# Substitutions at the interface of a cytosol aminopeptidase minibinder

The starting design was a 63-residue minibinder that lay along a strand and a neighbouring helix of cytosol aminopeptidase from Gammaproteobacteria.

Target sequence: MEFSVKSGSPEKQRSACIVVGVFEPRRLSPIAEQLDKISDGYISALLRRGELEGKPGQTLLLHHVPNVLSERILLIGCGKERELDERQYKQVIQKTINTLNDTGSMEAVCFLTELHVKGRNNYWKVRQAVETAKETLYSFDQLKTNKSEPRPPAT

Starting binder: MAKEFKIIKAIFGNLIAIAISSDEGGFRIKFPKDVSELDKTVDRYKKYAKSFDKNAKIEFIDN

This is the structural model for those sequences.
């Protein structure tokens, strides 16, 4: 039985992979910044070391971040905030879904809805995740076939 | 006013995706490995929505 969790509190999401954005150059999105504060600068330290620059499609998967209930945080590069349009948003979502699949994260709590895309609301962004996952994962799986059924990656 | 949630399901071949969202905040997404896990996830997402508002309105969207 899961405990009730406050809506929108990223650090209190239990047993999920949390997905948050990072802008180029090395600037945390608001939710990522909140996670950074609660973890005593754990995420910003990685950016200062050059572990992630925020370019579109860059990823960094973190495990057991201090004071965060989720087992994993996926940082996804979103490019420059002012240049994020519908096409780039779909590409960011596509990379997110592929990375979650490749790393065996079967469920995630995604905060990429906080990213601004002109004229597009929360529902449109969620639809991109579902529709892009269908397009991307189905196409990729069909090309690989089931001849030696790939295992989920070891975690 | 009652809080509104959408539960979106997509089944394409062997790929199953399900998400739950509202008009604000983040969303949950899962890739159940079969229909049994999908059905259990639907039940969990209904309870999740009700935990915010017992009178939550849930729209089911099949894609």

Binder F27, I29 and F31, in and just beyond strand 3, formed backbone hydrogen bonds with target C110, A108 and M106. Their side chains met target V126, A129, A133 and L137 on the helix, which binder strands 1 and 2 also covered. All structures and outcomes here are model predictions, not experimental results.

## 1. F12→D + D23→H

This mutant's affinity was estimated to be far lower than the starting design's. Binder F12 had rested against target K134 and Y138, whereas aspartate reached only K134. Binder residue 23 still only grazed target N122. Uncovering the tyrosine may have contributed, but neither substitution was tested alone.

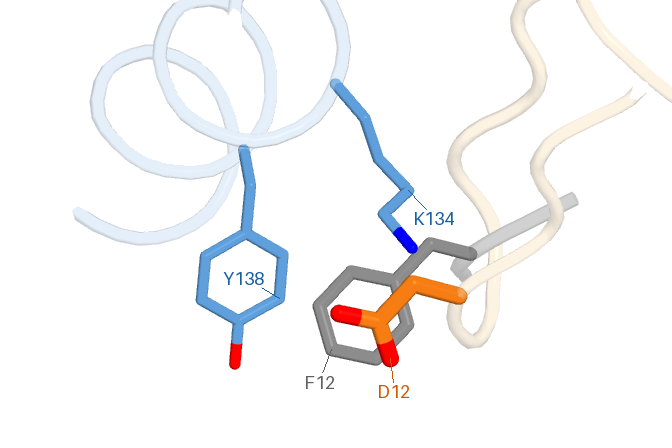
F12→D beside target K134 and Y138, with the old side chain gray, the new one orange and target residues blue. The close-ups each come from a single predicted structure, whose polar contacts are dashed; the description keeps to bonds found in a majority of the models.

## 2. D23→Q + I29→E

Once these substitutions were introduced, the predicted interaction weakened sharply, and no reliable pose emerged. Binder I29 had lain against target A129, a nonpolar setting where burying a carboxylate would probably be costly. The loss of binder D23 may also have mattered.

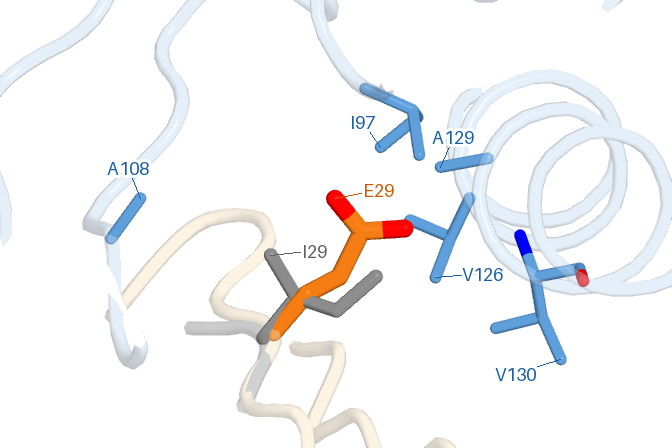
I29→E overlaid on the earlier pose, near target I97, A108 and A129.

## 3. I8→M + L15→H

This change seemed to help predicted binding, and the mutant became the best design so far. On strand 1, I8 had touched target V130; the longer, flexible methionine instead reached target Y123, V126 and R127. On strand 2, histidine kept leucine's contact with target L137 and added a hydrogen bond to target D141. Either could explain the gain.

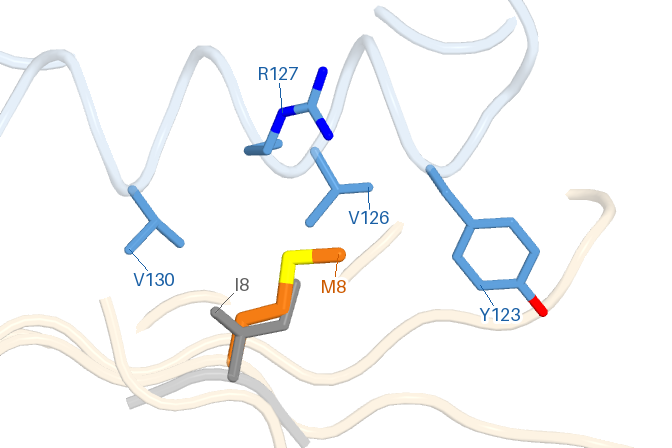
I8→M among target Y123, V126, R127 and V130.

## 4. K6→S + I29→V

After these substitutions, the binder was expected to lose affinity relative to the best design so far. Serine gave up the contact between binder K6 and target Y123. Valine kept the backbone bond to target A108 but no longer reached target A129. Both shorter side chains plausibly sacrificed useful packing.

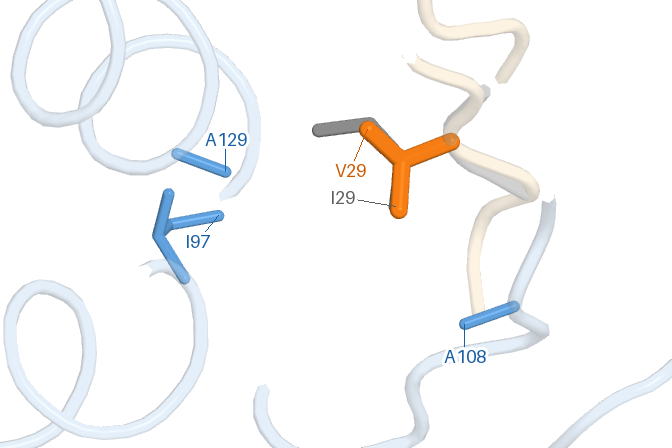
I29→V beside target I97, A108 and A129.

## 5. F12→K + G26→P

Following these substitutions, the complex showed improved binding in the model, and both were carried forward. Lysine retained phenylalanine's contacts with target K134 and Y138, lost those with A133 and L137, and formed a salt bridge with target E135. In the loop before strand 3, where glycine had made little contact, proline settled against target G8, V109 and F111.

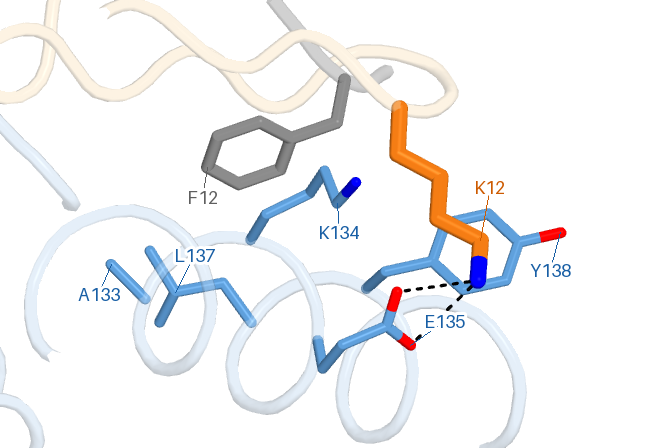
F12→K beside target K134, E135 and Y138.

## 6. F27→I + I29→T

Estimated affinity fell far below that of the best design so far, and the binder could not be placed reliably. Binder F27 had fitted among target C110, T113, V126 and A129, with binder I29 alongside. Removing the ring while making its neighbour smaller and more polar probably undermined this hydrophobic core.

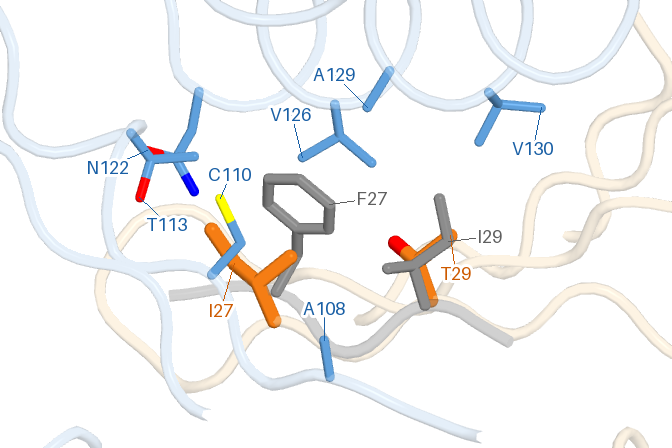
F27→I + I29→T overlaid on the earlier pose, near target A108, C110, V126 and A129.

## 7. K9→I + K33→Y

With this pair introduced, the modelled interaction weakened greatly, and the binder adopted a different pose. Binder residue 9 only brushed target V130 before and after, while loop residue 33 shifted from the fringe of target R151 to that of N122. These marginal contacts did not explain the loss.

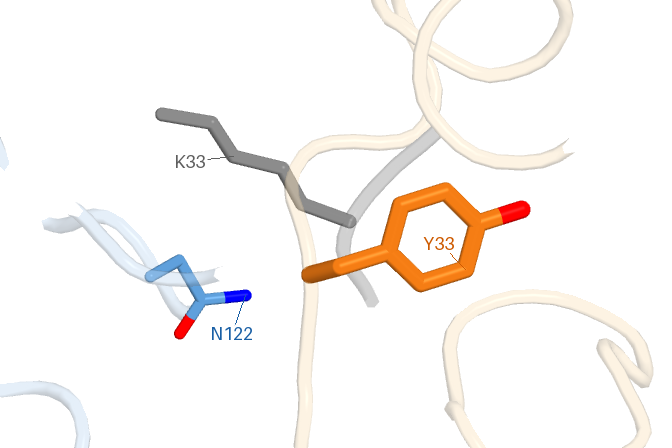
K33→Y near target N122, with the old binder overlaid on the new pose.

## 8. P26→G + K30→A

This change seemed to do little to predicted binding and was not kept. Glycine gave up proline's packing against target G8, V109 and F111, while alanine still touched target E107 as lysine had. This suggested that proline was dispensable, unless K30→A offset its removal.

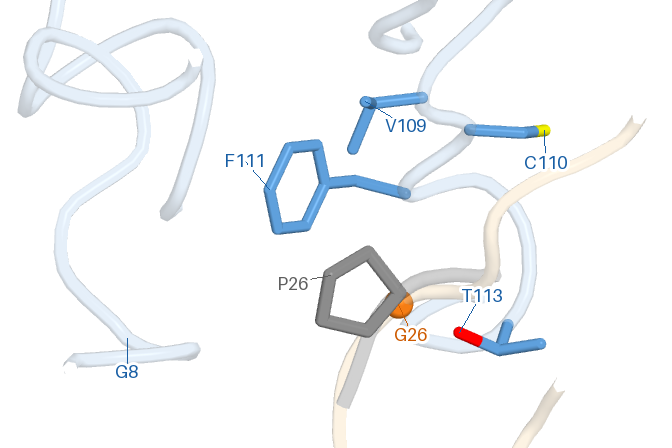
P26→G beside target G8, V109 and F111.

## 9. K12→R + F52→L

The binder was predicted to show about the same affinity as the best design so far, which was retained. Arginine reproduced lysine's packing and its salt bridge with target E135, as befits another long, positive side chain. In the binder's helix, residue 52 traded contact with target S7 for V5.

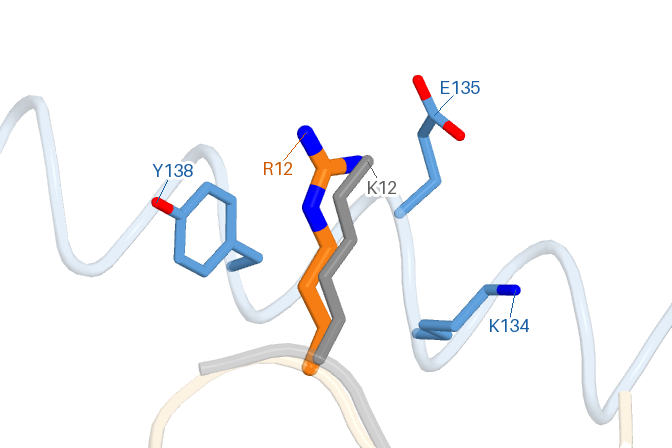
K12→R beside target K134, E135 and Y138.

## 10. N14→D + D23→E

Following these loop substitutions, computed binding was essentially unchanged, and neither was kept. Binder residue 14, previously without a stable contact, now placed a negative charge near target D141 at no evident net cost. Binder E23 preserved the backbone hydrogen bond that D23 by then made to target Y123, but lost the packing there.

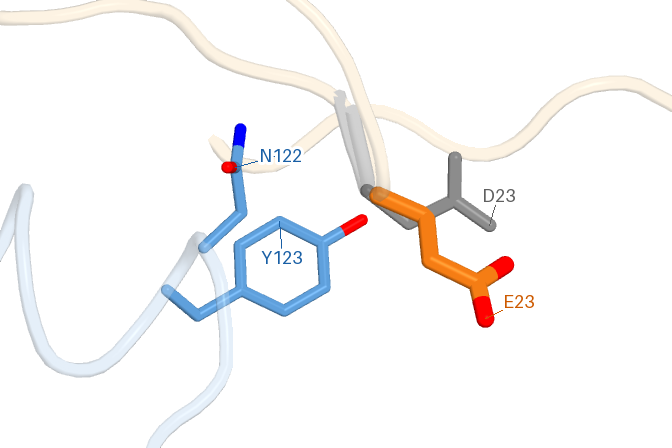
D23→E beside target N122 and Y123.

## 11. A19→D + D23→A

This mutant's affinity was estimated to be far below that of the best design so far, with no dependable pose. Binder A19, on strand 2, had sat just within reach of target V126 and V130, whose nonpolar side chains would probably accommodate aspartate poorly. Replacing binder D23 may also have disturbed the loop against target Y123.

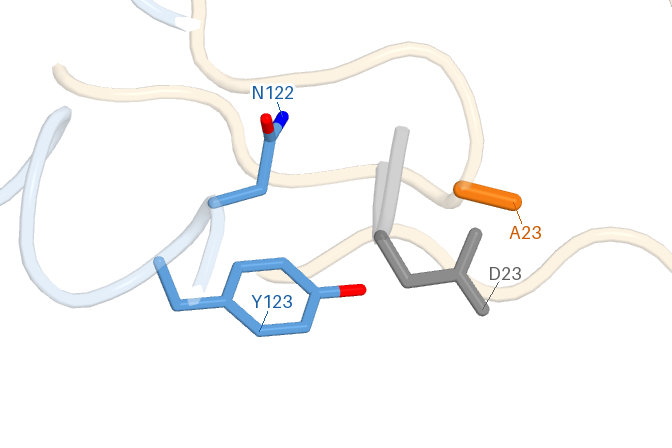
D23→A overlaid on the earlier pose, near target N122 and Y123.

## 12. K12→E + I29→Y

Once this pair was introduced, the predicted interaction persisted at about the same strength, and the pair was not adopted. Glutamate lost the salt bridge to target E135 but still lay against K134 and Y138. Tyrosine kept the strand pairing, reached target I97 and V130, and hydrogen-bonded to the backbone of target A129. A gain may have balanced a loss, or the salt bridge may have mattered little.

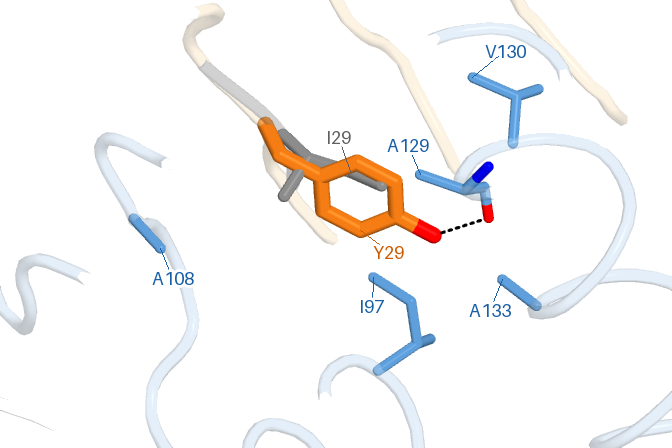
I29→Y among target I97, A108, A129 and V130.

## 13. F27→M + Y45→I

This change seemed to hurt predicted binding. Methionine touched the same target residues as phenylalanine, and binder helix residue 45 had no stable contact before or after. A flexible chain may have filled the pocket less well than a ring, although contacts from binder S21 to target V126 and from binder N63 to target K134 also lapsed.

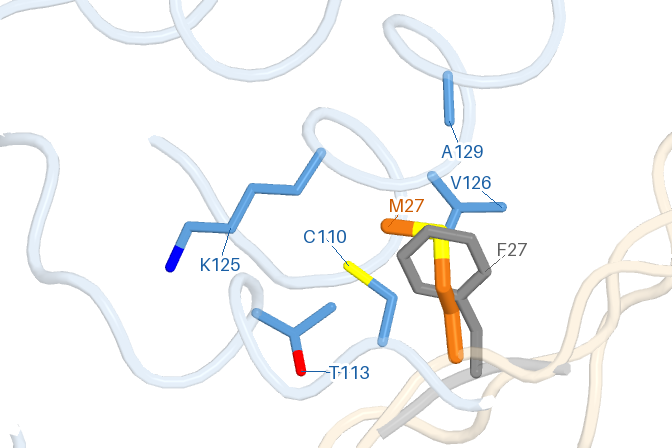
F27→M among target C110, T113, V126 and A129.

## 14. A10→G + N63→I

After these substitutions, the binder showed a predicted gain in affinity and became the best design so far. Its terminal N63 had by then touched target V130 and formed a backbone hydrogen bond with target K134. Isoleucine kept both and added target R127 and E131, while glycine loosened strand 1's contact with target K134. The broader nonpolar packing was a plausible cause, though it was not isolated.

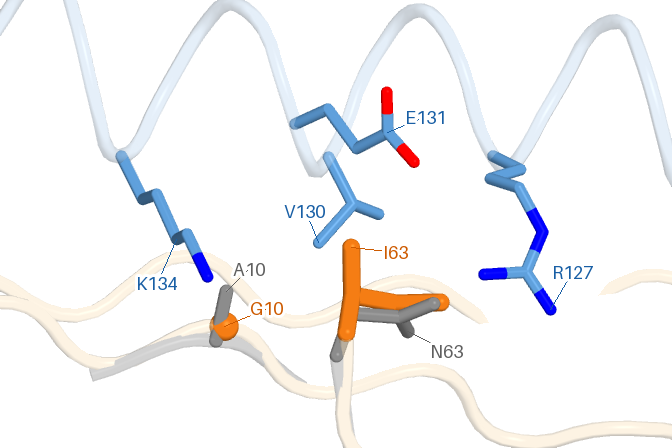
N63→I and A10→G beside target R127, V130, E131 and K134.

## 15. M8→Y + I11→T

Estimated affinity was close to that of the best design so far, which was retained. Like methionine, tyrosine covered target Y123 and V126, but it exchanged R127 for V130, suggesting that either large side chain could serve. Binder residue 11 stayed at the margin of target K134.

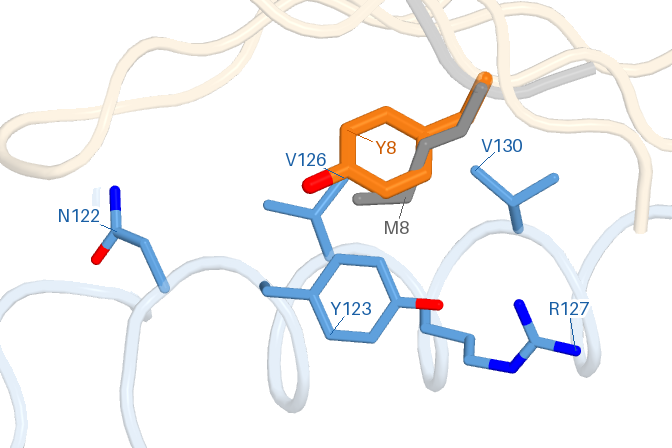
M8→Y among target Y123, V126, R127 and V130.

## 16. M8→Q + F27→L

With these substitutions in place, the modelled interaction weakened. Glutamine touched target R127 and hydrogen-bonded to the backbone of Y123, but lacked methionine's packing against Y123 and V126. Leucine, unlike phenylalanine, fell short of target A129. Reduced hydrophobic coverage of the target helix was the likely cost.

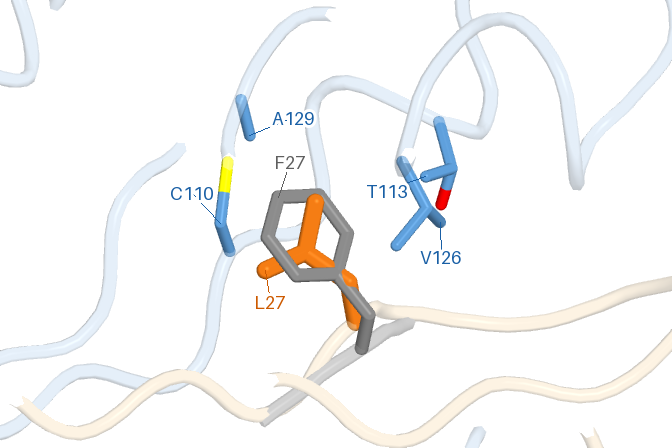
F27→L among target C110, T113, V126 and A129.

## 17. H15→L + P26→Y

This change appeared to harm computed binding. Binder H15 had contacted target L137, Y138 and D141, whereas leucine touched only Y138. Tyrosine kept proline's contacts and added target G8 and T113, but binder S22 and D23 lost their backbone bonds to target N122 and Y123. Either the missing histidine or the disturbed loop could have been responsible.

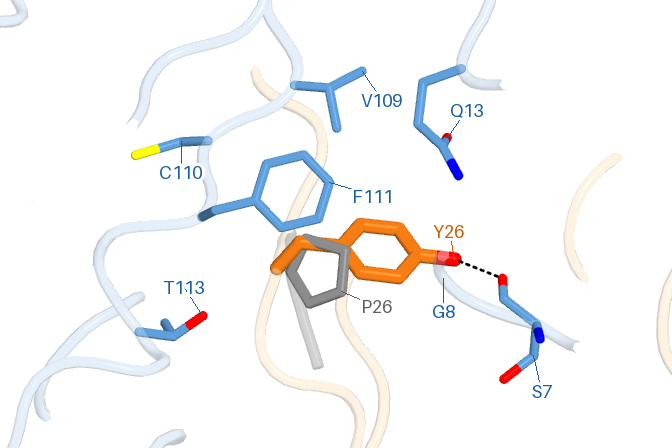
P26→Y beside target G8, V109, F111 and T113.

## 18. K9→L + F27→W

After these substitutions, the binder was expected to show lower affinity than the best design so far. Tryptophan kept phenylalanine's contacts and extended to target I93, L112 and K125, but binder D23 lost its hold on target Y123. The larger ring may have crowded the pocket. Binder residue 9 remained peripheral, though its effect could not be excluded.

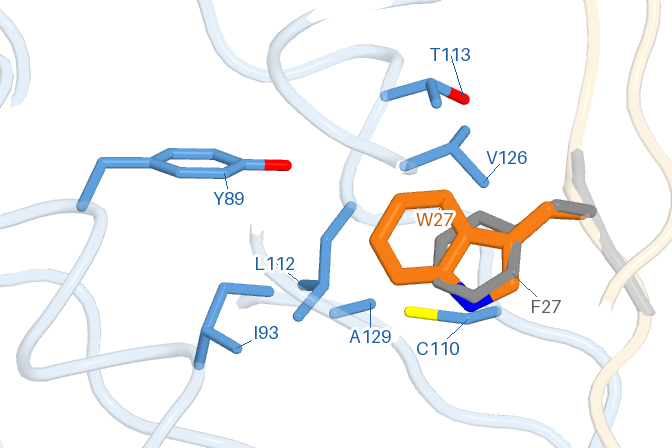
F27→W among target I93, C110, L112, V126 and A129.

## The best design and what the predictions favored

The best design overall was mutant 14, carrying I8→M + A10→G + F12→K + L15→H + G26→P + N63→I. It was predicted to bind far better than the starting design, with a confidently modelled interface.

Final binder: MAKEFKIMKGIKGNHIAIAISSDEGPFRIKFPKDVSELDKTVDRYKKYAKSFDKNAKIEFIDI

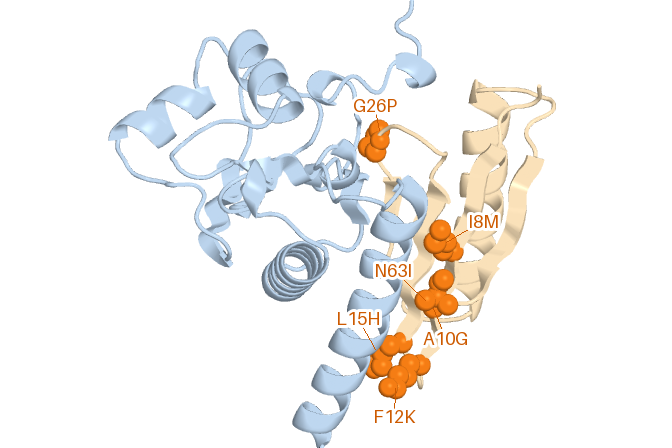
The final complex, with the target pale blue, the binder pale orange and side chains that differ from the start as orange spheres.

The predictions favored a binder strand paired with target M106, A108 and C110 and anchored by hydrophobic side chains at binder positions 27, 29 and 31. Phenylalanine fared best at 27, and isoleucine or tyrosine suited 29. Along the target helix, they favored a binder with methionine or tyrosine at 8, a long side chain at 12 (lysine, arginine or, alongside Y29, glutamate), histidine at 15 facing target D141, and isoleucine at 63.

The predictions disfavored acidic residues at binder positions 19 and 29, smaller side chains at 6 and 29, and aspartate at 12. Every mutant that replaced binder F27 or K9, or removed the acidic side chain at 23, also fared worse. Because all substitutions came in pairs, these single-position preferences remain inferences.